Refining a minibinder against the toxin RelE

The binder covers a surface of RelE, an addiction module toxin from unclassified Xanthomonadales, where an exposed strand lies beside a helical face. The strand offers backbone hydrogen bonds, while the helices present nonpolar side chains among charged and polar ones. All structures and outcomes here are computed rather than measured, so read each effect on binding as a prediction.

Target sequence: MRRLNLSRSAEKSLRRVPQKPQKQLAEKLLQLSIDPRPADSIKLADSDYFRVRVADYRIVYAFSTTTVEVLLVDHRDQVYRRLPR

Starting binder, 93 residues: SKEAREAFDRLVEATRRRLPKNPKKRRKAIRALKRAAKRDPAAFARLLKPEPPPEGTRQLDILEVKDGDDKFYFMIRPEEGTVELFPSDDDDQ

Modelled complex:
């Protein structure tokens, strides 16, 4: 079972999520700590990051043998605003 | 043991601001934590043990506790030595 390390942005976002999806996100984060490559995970191009969906949210993360590093927890609409251009 | 009880009491006091303000919900949360600590004391103690996290991150663990058909999730912040019921009540803020 891997430890979770959340970026400050990810932790802040998680606290602002409404109660029901917040519980779903907690459940998914626990599952990632046990198995960081669930069937629904997608490797992001040109990176060592992965993504999973939870309701209308996305978790972007990386992992090692001992940790899961959570970079972002964002609502689907907010992801477009954070894409680099 | 007496030492384990005292350690748990210190955790509850340190966590006071993060527990529910509603007395019934607060009691349920403390009972769930106590059950988790009794079930596997070594695993519970390990969750509260801080490790140096990568720069720009915070160490956080999630503890799931089942109570009948209910599931409780706690966020554990080893750097602070606190636990928080997750999701929190709307009235706890």
């Amino acid at each position: 079972m891997r430890r979770l390390n959340l970026s400050r942005s990810a932790e802040k976002s998680l606290r602002r999520v409404p109660q029901k999806p917040q519980k779903q996100l907690a459940e998914k984060l626990l599952q990632l700590s046990i198995d960081p490559r669930p069937a629904d995970s997608i490797k992001l191009a040109d990176s060592d990051y992965f993504r999973v969906r939870v309701a209308d949210y996305r978790i972007v993360y990386a992992f090692s043998t001992t940790t899961v590093e959570v970079l972002l927890v964002d609502h689907r609409d907010q992801v477009y605003r954070r894409l680099p251009r | 043991s007496k030492e384990a009880r005292e350690a748990f009491d210190r955790l509850v006091e340190a966590t006071r601001r993060r527990l529910p303000k509603n007395p019934k919900k607060r009691r349920k949360a403390i009972r769930a934590l106590k059950r988790a600590a009794k079930r596997d004391p070594a695993a519970f103690a390990r969750l509260l043990k801080p490790e140096p996290p990568p720069e720009g991150t915070r160490q956080l663990d999630i503890l799931e506790v089942k109570d009948g058909d209910d599931k409780f999730y706690f966020m554990i912040r080893p750097e602070e030595g606190t636990v928080e019921l997750f999701p929190s009540d709307d009235d706890d803020q």

At the start, the backbones of binder R58 and L60 pair with those of target L6 and L4. Binder I62, Y73, M75, F86 and P87 rest against the helices. Salt bridges join binder E51 and D61 to target R3, binder R77 to target E11, and binder E84 to target R15. This design is the first running best, and each round makes its replacements on whichever design then holds that place.

Q: Is the E51Q, P87H variant a poorer binder of the target than the running best?

A: Yes, it is predicted to be poorer. Binder E51 forms a salt bridge with target R3, and binder P87 nestles against target Q19, Q22 and K23. The variant cannot be placed reliably, so lost charge and lost proline rigidity are only possible causes.

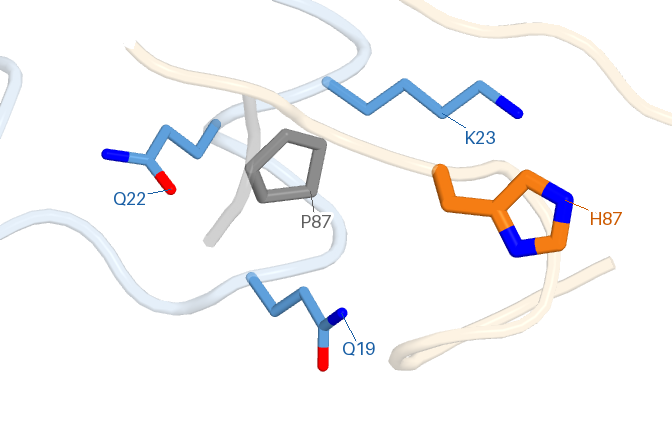
P87H, overlaid on the earlier pose, with the old side chain gray, the new one orange, and target Q19, Q22 and K23 blue. Here and below, any dashes link polar atoms that lie close in one sampled model; only those that persist from model to model count as bonds in the text.

Q: Would M75L make the binder better?

A: Probably not; predicted binding looks unchanged, and methionine stays. Binder M75 touches target L14, whereas the shorter leucine makes no consistent contact. That touch seems to contribute little in this design.

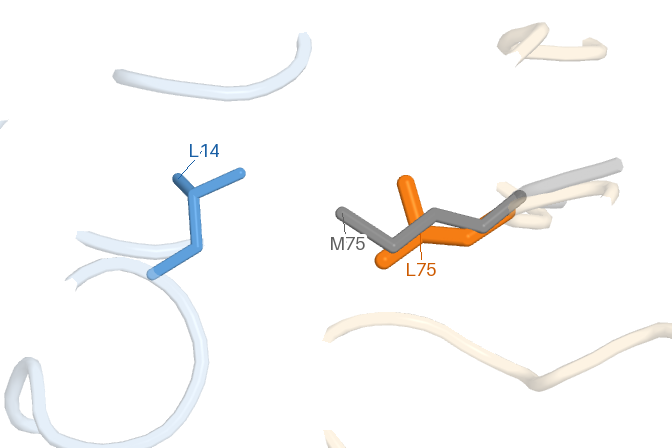
M75L beside target L14.

Q: Which direction does affinity move with P53T and I62V?

A: Upward, by prediction, and both are kept. Binder T53 settles against target N5, which proline only grazed. Binder V62 retains target A26 but trades L4 and L29 for L30. Neighbouring contacts shift too, with binder M75 reaching target A26, so the gain may reflect a broader resettling.

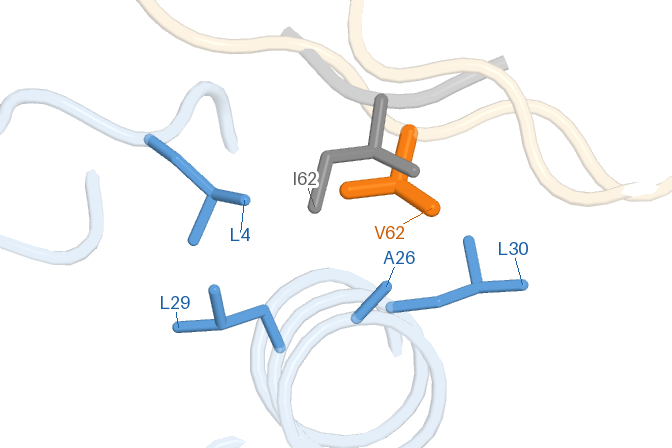
I62V among target L4, A26, L29 and L30.

Q: Is binding preserved, improved, or reduced following T53E and F86M?

A: Reduced, in the model. Binder E53 gains a hydrogen bond to target N5 but brings its negative charge near target E69. Binder M86 contacts target K23 and A26, where phenylalanine covered Q22 and K23. Either repulsion or the missing ring could be responsible.

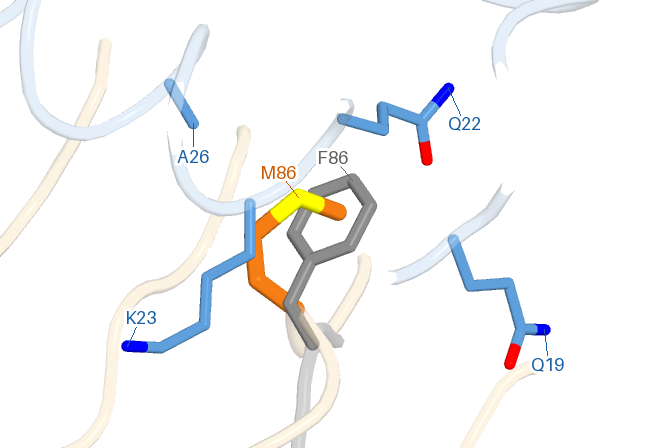
F86M with target Q19, Q22, K23 and A26.

Q: Is the R58K, V62A, E80N variant a weaker or stronger partner for the target?

A: Much weaker, the prediction suggests, with no dependable placement. Alanine would shrink binder V62's contact with target A26 and L30, and asparagine would remove binder E80's salt bridge to target R15. Lysine could in principle keep binder R58's backbone bond to target L6.

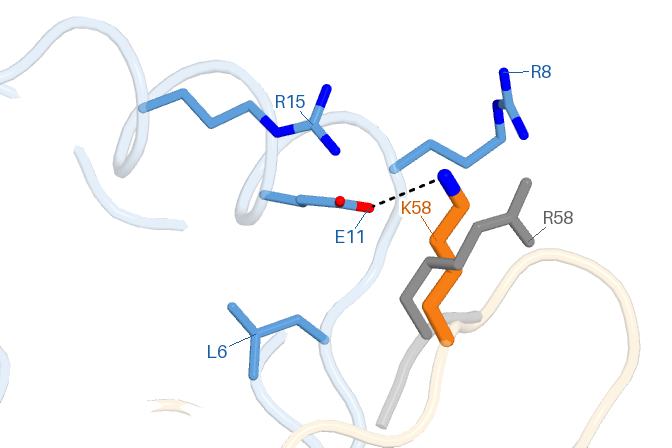
R58K near target L6, R8, E11 and R15.

Q: Is the Q59T variant a poorer binder than the running best?

A: No, it is predicted to be better and becomes the running best. Binder Q59 only brushes target R3, L4 and N5, while threonine rests against R3. Threonine's branched side chain also suits strands, which may help steady this segment.

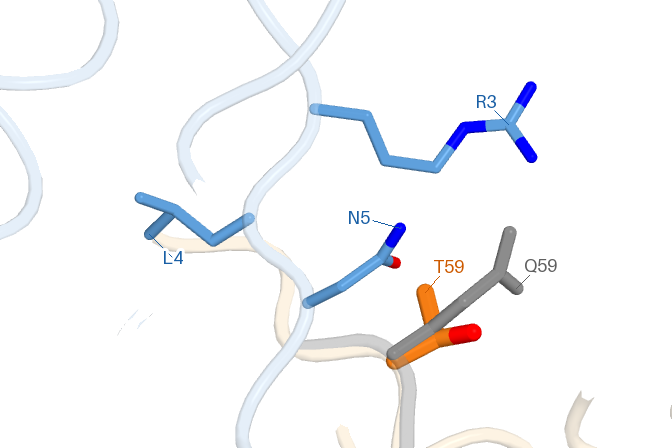
Q59T alongside target R3, L4 and N5.

Q: Would V12I and E55P make the binder better?

A: Probably not; modelled binding looks worse. Neither position consistently touches the target before or after, so local contacts offer no explanation. Among mixed shifts elsewhere, binder V62 loses target A26 and binder E80 loses its bridge to target R15, suggesting an indirect effect.

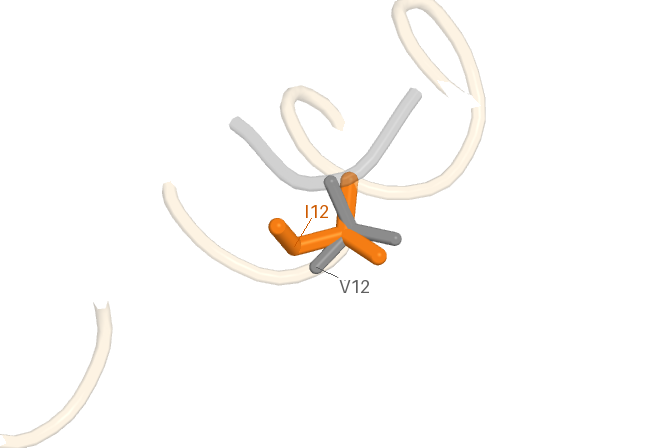
V12I, with the old binder overlaid on the new pose and no target residue near enough to draw.

Q: Which way does affinity move with K71T, Y73V and P87S?

A: Computed affinity moves upward, and all three carry forward. Binder V73 keeps tyrosine's contacts with target K23 and E27 with much less bulk. Binder T71 newly skims those residues, while binder S87 loses proline's backbone hydrogen bond to target K23. Smaller side chains may fit this helix better, though no replacement can be credited alone.

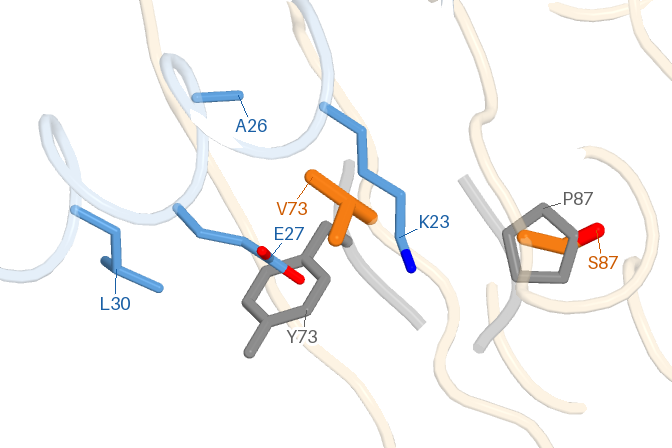
Y73V and P87S facing target K23, A26, E27 and L30.

Q: Is binding preserved, improved, or reduced following E51W, P54H and L60F?

A: Sharply reduced, by prediction, and the bound arrangement is uncertain. Tryptophan cannot keep binder E51's salt bridge to target R3, and phenylalanine may crowd the spot where binder L60 meets target L4 and L6. Binder P54 has only glancing contacts to lose.

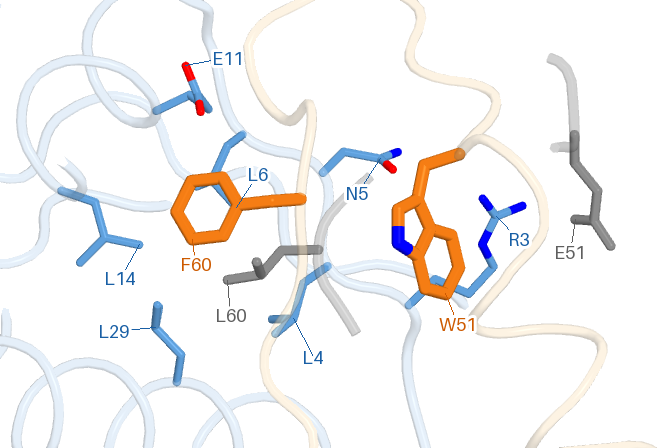
L60F and E51W, overlaid on the earlier pose, with target R3, L4, N5, L6, E11, L14 and L29.

Q: Is the T57D, V73Y, F86Q variant a weaker or stronger partner?

A: Far weaker, it appears from modelling, which finds no convincing fit. Binder T57 lies against target L6, an awkward neighbour for a charge, and glutamine removes the ring spanning target Q19, Q22 and K23. Tyrosine restores bulk beside target K23 and E27. Any of these could contribute.

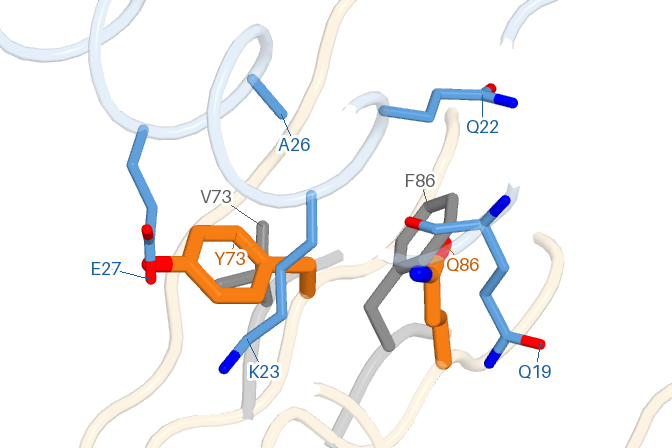
F86Q and V73Y, overlaid on the earlier pose, with target Q19, Q22, K23, A26 and E27.

Q: Is the P20R, E51R, E64R variant a poorer binder than the running best?

A: No, it is a better binder in the model, and all three are adopted. Binder R64 turns a repulsion with target E27 into a salt bridge and leans on target L30, a plausible source of the gain. Binder R51 gives up the bridge to target R3 but lies against it despite their matching charges. Binder position 20 still makes no lasting contact.

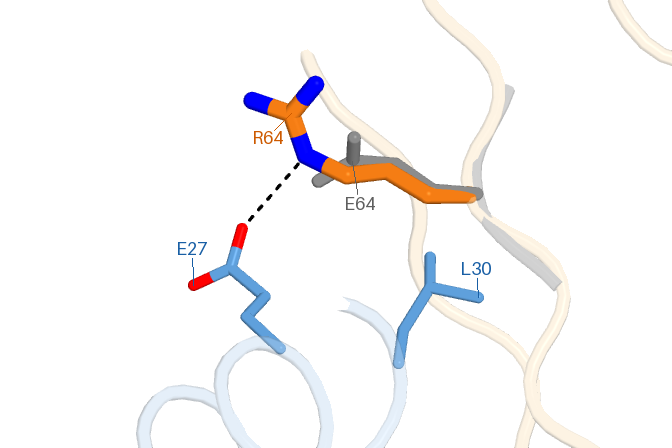
E64R beside target E27 and L30.

Q: Would L60F and E84Q make the binder better?

A: Probably not; predicted binding looks far worse, with no trustworthy placement. Binder L60 fits against target L4 and L6, whereas binder E84 hardly reaches target Q19 and Q22. Both rounds containing L60F fare badly, which points toward crowding by the ring without isolating it.

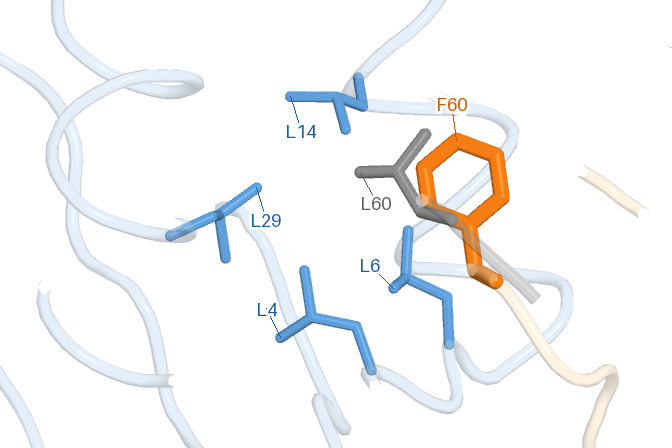
L60F among target L4, L6, L14 and L29.

Q: Which direction does affinity move with R58F?

A: Downward, as computed. Binder F58 keeps the backbone bond to target L6 and adds contact with target S7, R8 and E11, while binder T57 loses target L6. An aromatic ring may be a poor match for this polar patch, even though it touches more of it.

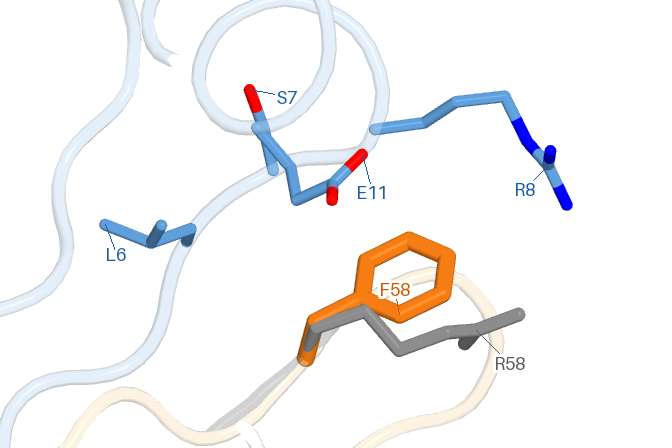
R58F with target L6, S7, R8 and E11.

Q: Is binding preserved, improved, or reduced following V73M?

A: Reduced, the model indicates. Binder V73 contacts target K23 and E27; methionine shifts to A26 and E27, and binder V62 loses target A26. The longer side chain seems to intrude on its neighbour's place.

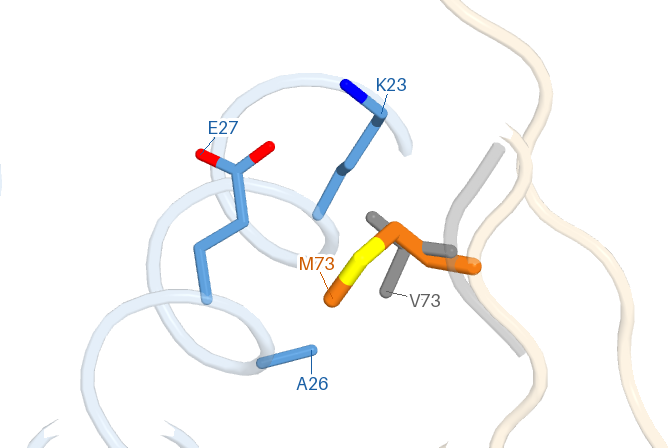
V73M against target K23, A26 and E27.

Q: Is the T59Q, D61N variant a weaker or stronger partner?

A: Stronger, according to the prediction, and it becomes the running best. Binder position 59 only skims target L4 and N5 either way, and position 61 has no stable contact. Elsewhere, binder R51 gains a hydrogen bond to target N5 and binder T57 loses target L6. The replaced residues' own contacts do not explain the gain.

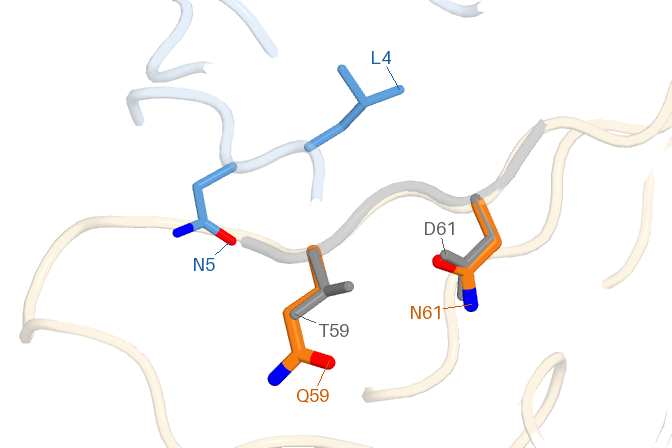
T59Q and D61N near target L4 and N5.

Q: Is the L60A, F86W variant a poorer binder than the running best?

A: Yes, it is expected to be poorer. Binder A60 keeps the backbone bond to target L4 but loses side-chain contact with it. Binder W86 exchanges target Q19 and K23 for L14 and A26, while binder M75 loses target L14, Q22 and A26. Alanine may leave a gap, and tryptophan may displace methionine.

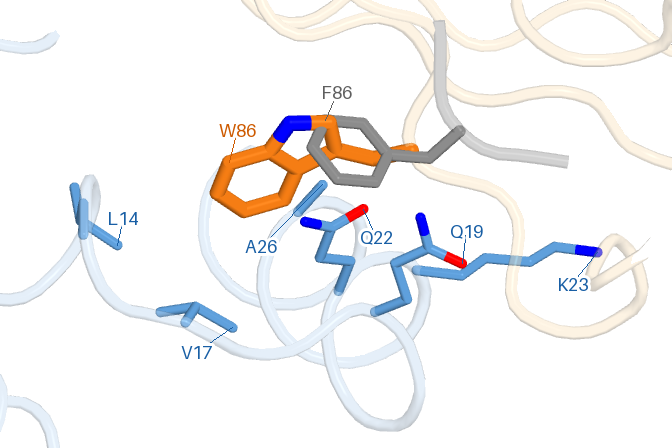
F86W with target L14, V17, Q19, Q22, K23 and A26.

Q: Would M75R, R77K and D89K make the binder better?

A: Probably not; computed binding looks much worse, and no reliable complex emerges. Arginine would put a charge where binder M75 meets target L14, Q22 and A26, a largely nonpolar spot. Lysine may not reproduce binder R77's bridge to target E11. Binder D89 has no regular contact to lose.

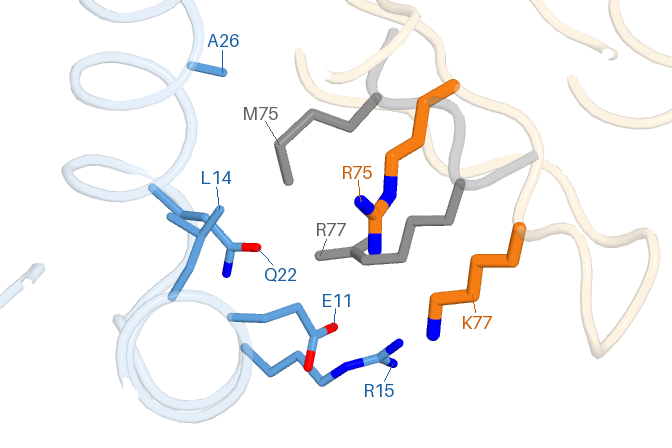
M75R and R77K, overlaid on the earlier pose, with target E11, L14, R15, Q22 and A26.

Q: Which way does affinity move with R51E, R64E and S87P?

A: Nowhere much; predicted affinity stays put, as does the running best. Binder E51 sheds the repulsion with target R3 but loses the bond to target N5. Binder E64 again faces target E27 with a like charge, and binder P87, like serine, only grazes target K23. New contacts from binder T53, T57 and T71 may offset the losses.

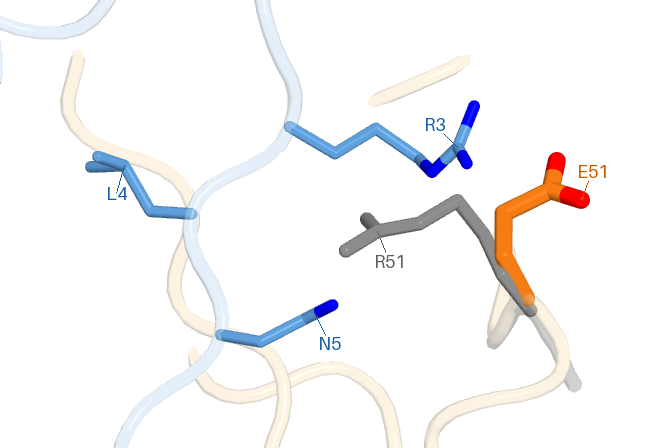
R51E beside target R3, L4 and N5.

The best design overall comes from the T59Q, D61N round and is predicted to bind far better than the start, with a confidently modelled interface. It carries P20R, E51R, P53T, D61N, I62V, E64R, K71T, Y73V and P87S, with position 59 back at glutamine.

Final sequence: SKEAREAFDRLVEATRRRLRKNPKKRRKAIRALKRAAKRDPAAFARLLKPRPTPEGTRQLNVLRVKDGDDTFVFMIRPEEGTVELFSSDDDDQ

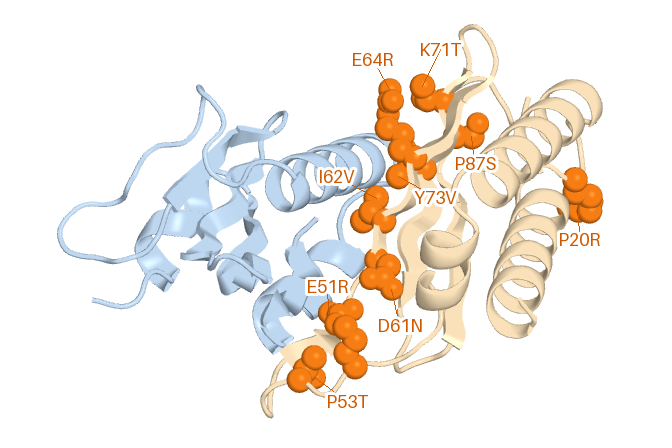
The whole final complex, with the target pale blue, the binder pale orange, and side chains that differ from the start as orange spheres.

The predictions favor a binder that pairs with the target's strand and fits closely against its helices. The backbones of binder G56, R58 and L60 bond to target R8, L6 and L4. Arginine is favored over phenylalanine at binder position 58. Leucine looks safest at 60, although larger and smaller residues appear there only alongside other replacements.

Against the helices, the favored combination is compact valines at binder positions 62 and 73, a nonpolar side chain such as methionine at 75, and phenylalanine at 86. Around this core, binder R64, R77 and E80 meet the opposite charges of target E27, E11 and R15. The charges at binder positions 51 and 64 seem negotiable, since reversing both along with S87P changes little.

The predictions argue against lengthening binder V73 to methionine. More tentatively, because these replacements come in groups, they disfavor charge at binder positions 57 and 75, an acid near target E69, alanine at binder position 62, and replacing binder F86. This target appears to reward side chains that fill their own space and leave their neighbours' contacts intact.